Biochemist: This site on the Thermococcus chemotaxis protein CheC mixes nonpolar valines, prolines and leucines with charges of both signs. How does a 68-residue minibinder cover the greasy parts while accommodating their charged neighbours?

The target is: MSLVGKLKLLFESLFEDVLTRIDPEGRLRLSSVRVVPSTTLVREALLEGINAVCFTLGNPPEVIIAFSFEGSSKVWEDLIKGGIGSDLLHSSDPTAFLSSLLKETGNIIVGPLSTRFSRALGREVLPSVPFTLNGVDNLEKLLQIMGEGPLPVFRGRISDGHVGSIQVYVIPSRRFLSELNERPEIVERARGHPRGRGLGRRGGIEIA

The starting binder is: MKLTKEEKAERIFKKFDKKTSKLFKKLEKLIKKAKKTTGDPDELRKEINEVRDKIDDIGEKAYEKAYQ

Predicted complex (target, then binder):
């Protein structure tokens, strides 16, 4: 299996685990994670704009995780309602509402990703504070920081079965891809199958 | 005759651009139409997503070839 194929499976697994935690009733669905060239993301941003909330993992950045919202999603609003959702339901500023929704969604996803990669690499790969990404020029600048050539963009859609959804993008840097290609065991470690507890691993039990 | 990994990848992504050119033109038309719709453009958004899925199918095949 190619490195890109292994990363696709990893990100699908990670996002499914997070969805199970935040949505135990199974109202949200994750699309299959797709892999597209970063030039596709730029072309789409030229056509329709881009407004996303982003996090980086690592310093210098090794992975960018970005979230953008499309349409409306009642189930998603309900899931965050107990935190920031109730205040946002009364807001007259739709941009502030969407930004807060995406920041909360990102915070839920980014922590587990950071933890898995930090363990697998044997070093800290800490998340940044969230930042906004507006417009194609800023997207191109961000992609230039991540490396030359078309980067693989892993994208998924988290939706409640309506047209409203959150688009999730994971963009590894060229340097990080090179490291993972040299050390393919890192991806297997990050998939959440740790080796270190001989006593606890028998019987299919995975202990974090 | 024999290409480096970088030259092979460049040729693959040029082919991707060619294969998706008409799909991106269709995507542009649908997005422009959706911006002019005064209501919730659910039907147009569904069509937009179908075109994106086709572009993604071609892109995934390109990445499988480029990073084997």

Structural biologist: None of these binders has been made or assayed, so every structure and binding effect is a prediction. The binder's first helix runs past target P37, T40 and L47, while its second crosses the strand from R34 to P37 and reaches V4. Each mutant builds on the best design so far, the template.

Biochemist: Binder F24, in the first helix, rests on target T40 and R43. Does F24->L favour or disfavour binding?

Structural biologist: It is predicted to disfavour binding, so F24 stays. No reliable pose emerges, but leucine's short, forked side chain may fit that surface poorly.

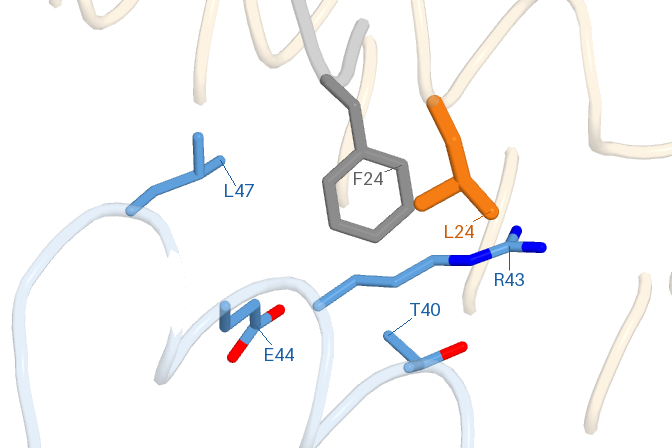
F24->L is shown near target T40, R43 and L47, with the old side chain gray, the new one orange and target residues blue. Only one of the repeated predictions is pictured each time, with dashes for its possible hydrogen bonds; a bond that most other predictions lack is treated as absent in the text.

Biochemist: Take F16->Y, E28->D, E60->Y and Y67->L together. F16 touches target P37, E28 touches L47, E60 engages K8, R34 and V35, and Y67 meets V4 and R174. Should I worry about binding?

Structural biologist: Yes, it is predicted to worsen, and the template stands. Losing E60's salt bridges could contribute, but with four mutations and an uncertain pose, none can be singled out.

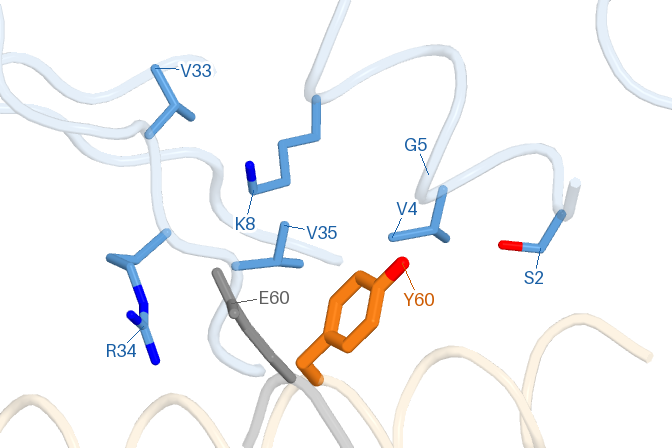
E60->Y is shown with target K8, R34 and V35.

Biochemist: Where does F16->Y alone, at the first helix's contact with target P37, land relative to the template?

Structural biologist: On par in the predictions, so it is not kept. The ring still covers P37, and its hydroxyl hydrogen-bonds to target T40, perhaps merely replacing a bond to water.

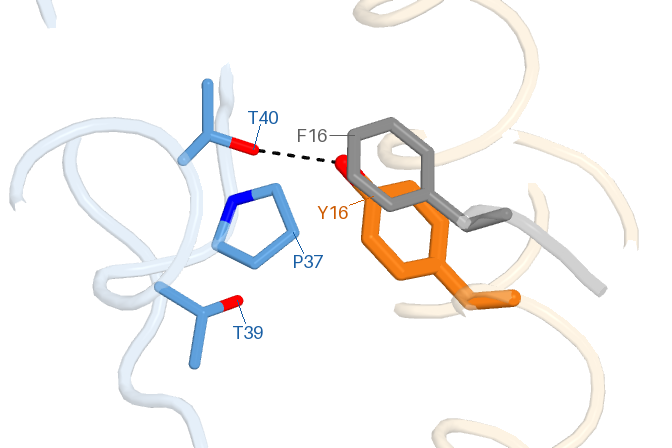
F16->Y appears beside target P37 and T40.

Biochemist: Binder G59, in the second helix, only grazes target V35 and P37. How does affinity change with G59->A?

Structural biologist: Predicted affinity rises, and this becomes the template. The new methyl sits against target V36, though binder Y63 loses its packing against L151. Alanine probably fills a small gap and steadies the helix better than flexible glycine.

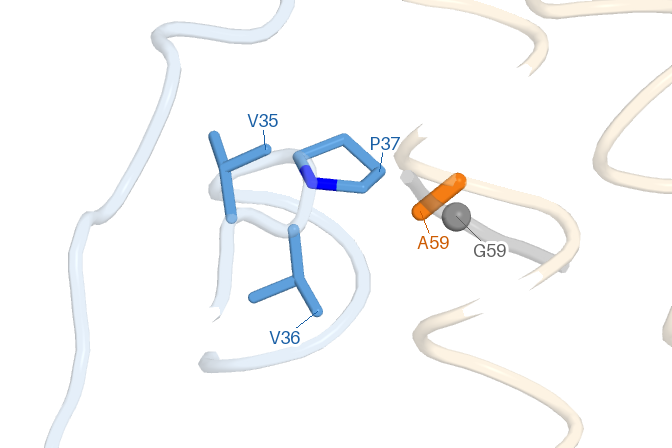
G59->A is shown against target V35, V36 and P37.

Biochemist: With A59 now on target V36, does A59->Y help or hinder binding?

Structural biologist: Neither, as modelled, so alanine stays. Tyrosine reaches target P37 while binder F16 loses its contact there, which looks like an even trade.

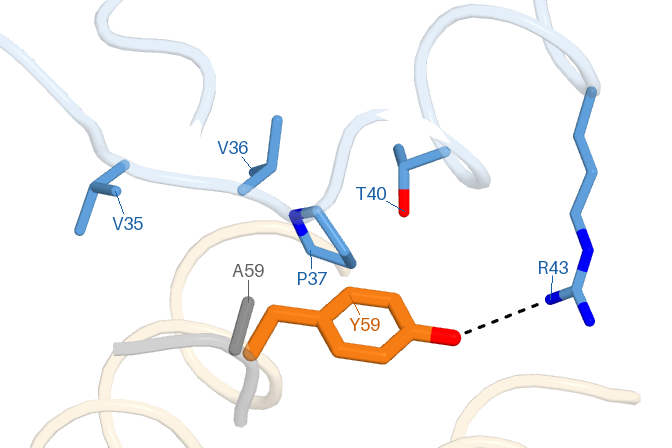
A59->Y is drawn with target V36, P37 and T40.

Biochemist: And A59->V, at that same contact with target V36? Is there cause for concern?

Structural biologist: Yes, predicted binding is far worse, and A59 remains. There is no dependable pose to inspect. Since tyrosine is tolerated, size alone is an unlikely cause. Valine branches right beside the backbone, which may crowd the target strand and suits a helix poorly.

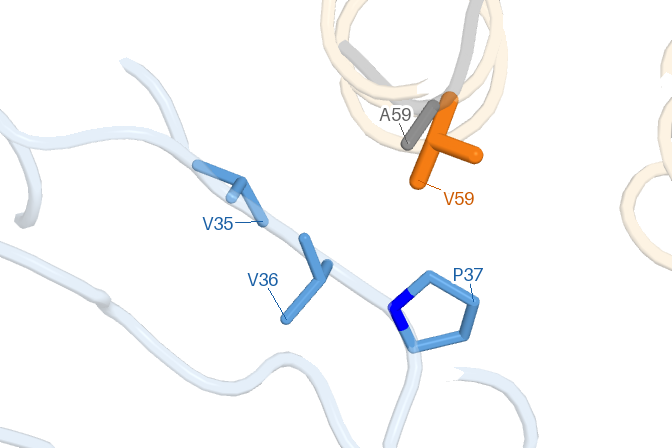
A59->V appears alongside target V35, V36 and P37.

Biochemist: Binder L27 lightly brushes target E44 and L47, D42 skims V163, and R45 skims S72 and V163, while Y67 contacts V4 and R174. Where does the mutant with L27->N, D42->I, R45->W and Y67->W land?

Structural biologist: Below the template in predicted binding, so it is dropped. I42 meets target H162, W45 meets E70 and G164, and W67 covers V4, P152 and L177. N27 has no lasting contact, and binder D53 switches its salt bridge from target R34 to R157. These contacts do not explain the decline.

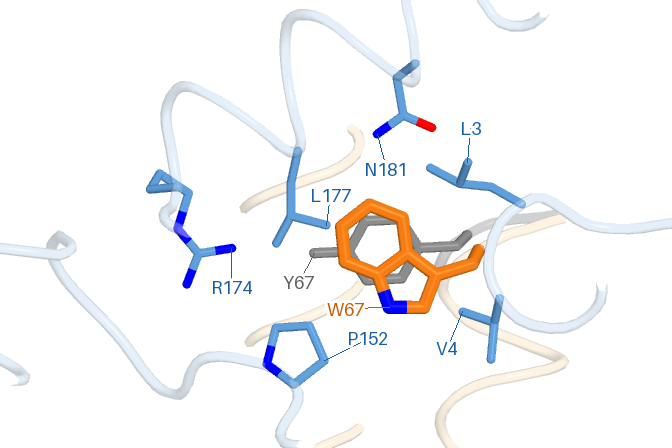
Y67->W is shown among target V4, P152, R174 and L177.

Biochemist: Describe the effect of L27->V, I31->V, D53->E and A59->F. L27 lies close to target L47, I31 rests on L47 and E48, D53 pairs with R34, and A59 touches V36.

Structural biologist: Predicted affinity falls sharply, and the template is unchanged. Two more valines might weaken the first helix, but without a trustworthy pose or separate mutants, the cause stays open.

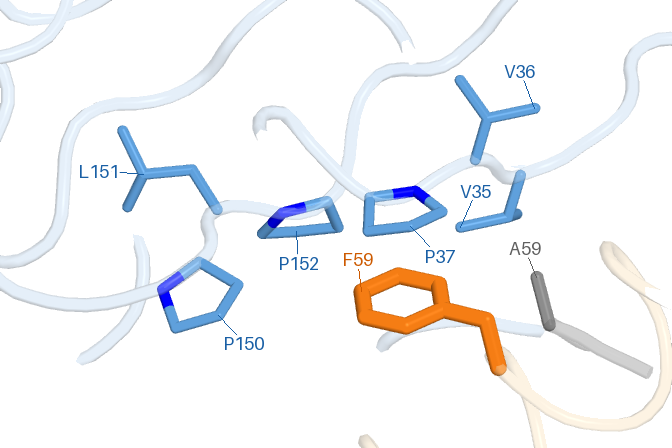
A59->F is drawn near target V35, V36 and P37.

Biochemist: Binder D56, in the second helix, lies against target R34 and V36 and forms a salt bridge with R155. Does D56->A favour or disfavour binding?

Structural biologist: It strongly favours predicted binding and joins the template. A56 touches only R34. Binder E60 shifts its packing from target R34 to K8, A59 and Y63 lose contact with V36, and binder R52 ends up near the like-charged target R155. The contacts hardly explain such a gain. Possibly, stripping water from the aspartate costs more than its salt bridge repays, and alanine also suits a helix better.

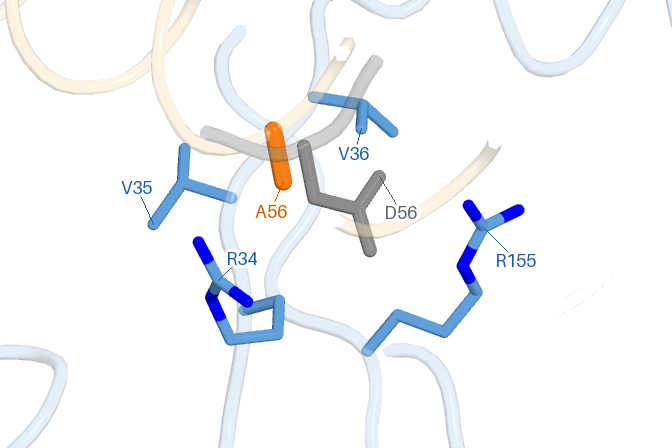
D56->A is shown with target R34, V36 and R155.

Biochemist: Binder K35, late in the first helix, hydrogen-bonds to the backbone of target L47 and leans on E48. Should K35->R worry me?

Structural biologist: No, it seems to leave predicted binding alone, and lysine stays. Arginine keeps the backbone bond, which either donor can apparently supply.

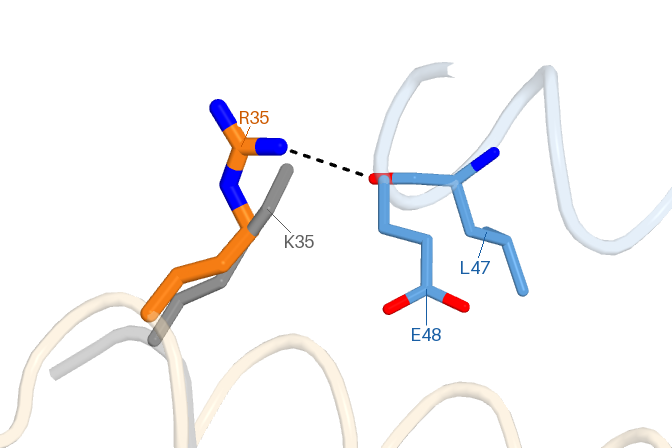
K35->R appears next to target L47 and E48.

Biochemist: Consider E10->K, S21->E, R52->K and Y63->F. E10 and S21 have no stable target contact. R52 pairs with target E44 and E48 near R155. Y63 sits among target V4, V35, P37 and P152, bonding to the backbone of P150 and L151. Where does this mutant land?

Structural biologist: Above the template in the predictions, so all four carry forward. F63 gives up the hydrogen bonds but adds packing against target V36 and L151. K52 keeps the E48 salt bridge and is no longer close to R155, while K10 and E21 have no steady partners. Better nonpolar fit and less repulsion are both plausible, though neither is isolated.

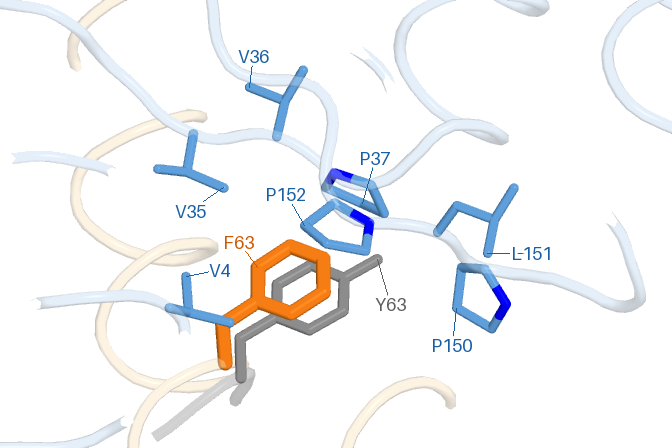
Y63->F is shown among target V4, V36, P37, L151 and P152.

Biochemist: On this template, K35 still bonds to the backbone of target L47. What does K35->R do to affinity here?

Structural biologist: Predicted affinity holds steady, so K35 remains. Arginine again makes the same bond and appears to add nothing useful.

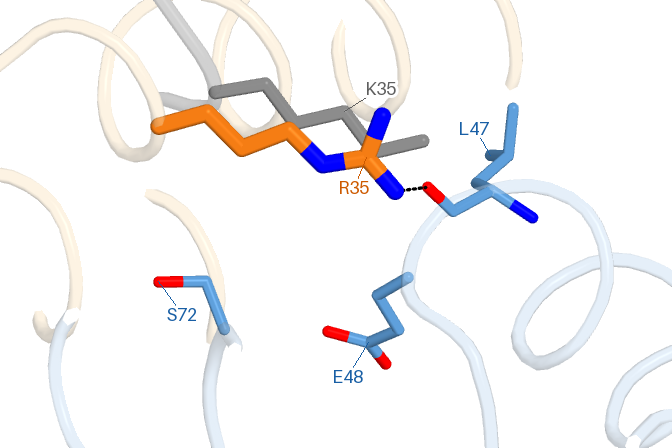
K35->R is drawn with target L47, E48 and S72.

Biochemist: Binder F13 covers target P37 and P150, I31 touches L47 and E48, A56 touches R34, and A59 is back on V36. Do F13->L, I31->R, A56->E and A59->M together favour binding?

Structural biologist: They are predicted to disfavour it greatly, and none is kept. L13 retains both partners, R31 pairs with target E48, E56 pairs with R34 and R155, and M59 reaches P37. However, binder F16 loses P37, and K35 loses its backbone bond. A penalty for burying an acid at 56 would fit the earlier alanine result, but any of the four could contribute.

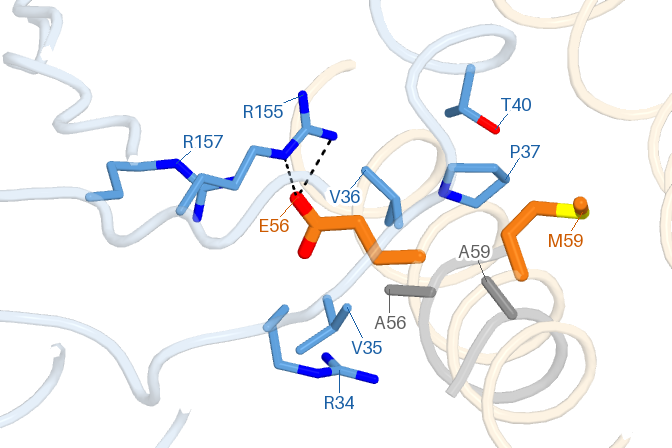
A56->E and A59->M are shown near target R34, V36, P37 and R155.

Biochemist: Y67, near the binder's end, lies on target L3 and V4 and hydrogen-bonds to R174. Need I worry about Y67->E?

Structural biologist: No, modelled binding is about the same, and the template stands. Glutamate touches target S2 and L3 and bonds to the backbone of L3 and V4, perhaps compensating for the lost ring.

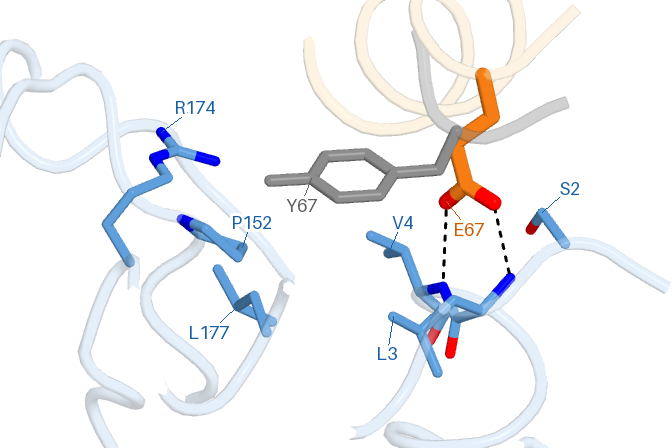
Y67->E appears with target S2, L3, V4 and R174.

Biochemist: Back to binder F24, on target T40 and R43. Where does F24->M land?

Structural biologist: Level with the template in predicted binding, so F24 stays. Methionine keeps only the R43 contact. Its long, flexible chain may adapt to this surface better than leucine does.

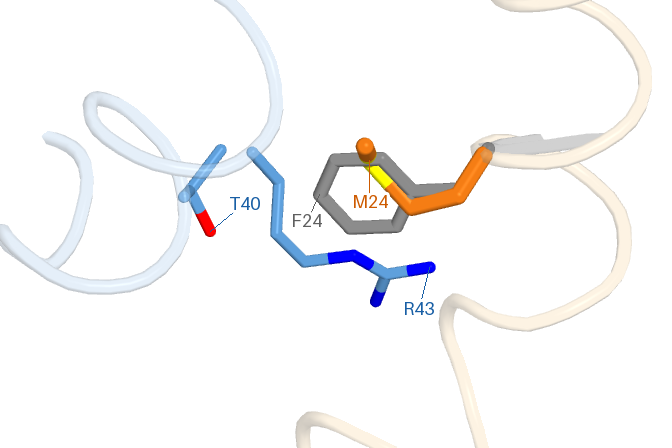
F24->M is shown beside target T40 and R43.

Biochemist: How does affinity respond to F24->Y, D53->S, A59->V and E60->R? F24 meets target T40 and R43, A59 meets V36, and both acids pair with R34, with E60 also bonding to the V35 backbone.

Structural biologist: Predicted affinity drops steeply, and the mutant is discarded. Its pose is unresolved. A59->V is already damaging alone on an earlier template, and replacing two acids while adding a positive charge near target R34 probably compounds that.

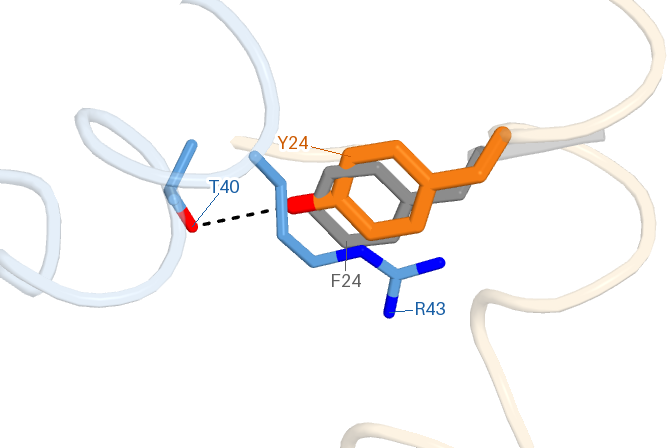
F24->Y is drawn against target T40 and R43.

Biochemist: Binder F16 still rests on target P37. Does F16->Y favour or disfavour binding on the present template?

Structural biologist: Neither, by prediction, so it is not adopted. The hydrogen bond to target T40 reappears, and binder E21 pairs with target R43. Competition from water may leave both with little net value.

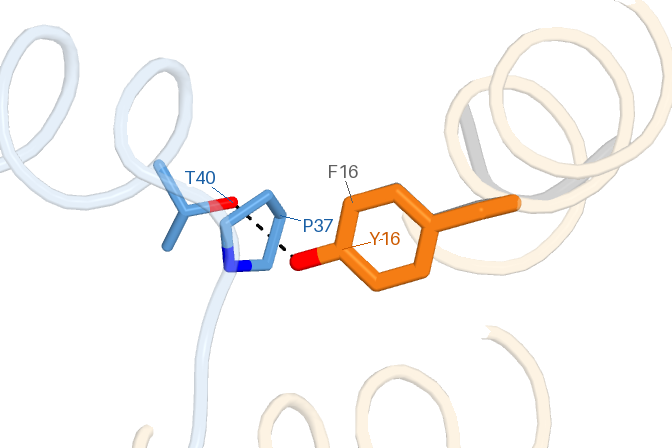
F16->Y is shown with target P37 and T40.

Biochemist: Binder F24 touches target T40 and R43, N49 scarcely reaches E70, F63 fills the patch around V4, P37 and P152, and E64 bonds to S2. Should I be concerned about F24->Q, N49->E, F63->Y and E64->D together?

Structural biologist: Yes, binding is expected to weaken, so the template holds. Q24 bonds to target T40, Y63 regains its backbone bonds, D64 keeps S2, and E49 finds no steady partner. Binder F13 and L27 lose packing on target P37 and L47 respectively, and K52 nears target R155. Trading nonpolar contact for polar bonds may be the cost, though no single mutation can be blamed.

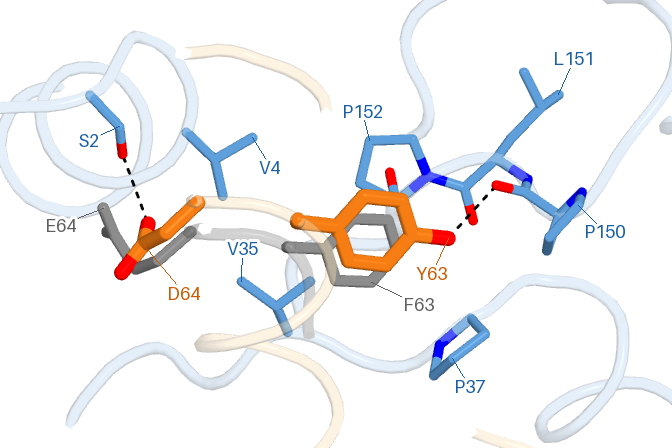
F63->Y and E64->D appear among target S2, V4, P37, P150 and L151.

Biochemist: Which design comes out best overall?

Structural biologist: The one carrying E10->K, S21->E, R52->K, D56->A, G59->A and Y63->F. It is predicted to bind far better than the starting binder, with a confidently modelled interface.

Its sequence is: MKLTKEEKAKRIFKKFDKKTEKLFKKLEKLIKKAKKTTGDPDELRKEINEVKDKIADIAEKAFEKAYQ

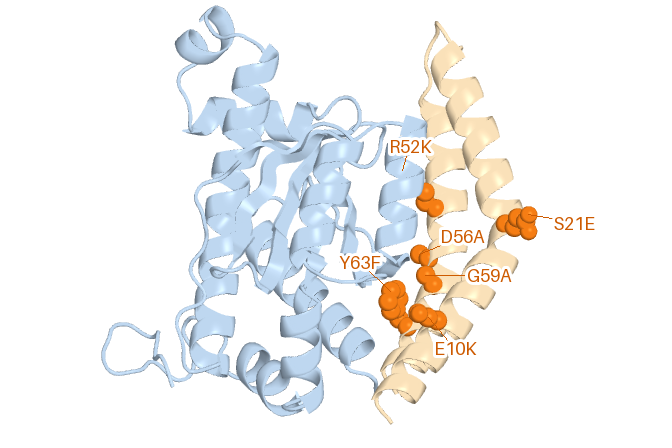
The whole final complex shows the target in pale blue and the binder in pale orange, with side chains that differ from the start as orange spheres.

Biochemist: So what does this target want from a binder?

Structural biologist: The predictions favour alanine at binder positions 56 and 59, facing target R34 and V36, and these are the only gains traced to single mutations. Around them, the favoured design puts F13, F16 and F63 on the valine and proline patch, L27 and I31 on target L47, and F24 on T40 and R43, where methionine also serves. Binder D53, D57 and E60 surround target R34, and K52 pairs with E48, although their individual worth is not established.

Position 16 accepts phenylalanine or tyrosine, 35 lysine or arginine, and 67 tyrosine or glutamate. The predictions argue against valine at 59, leucine at 24 and aspartate at 56, and less certainly against glutamate at 56 or removing the acid at 60. At this site, an extra hydrogen bond or salt bridge is not enough reason to expect tighter binding.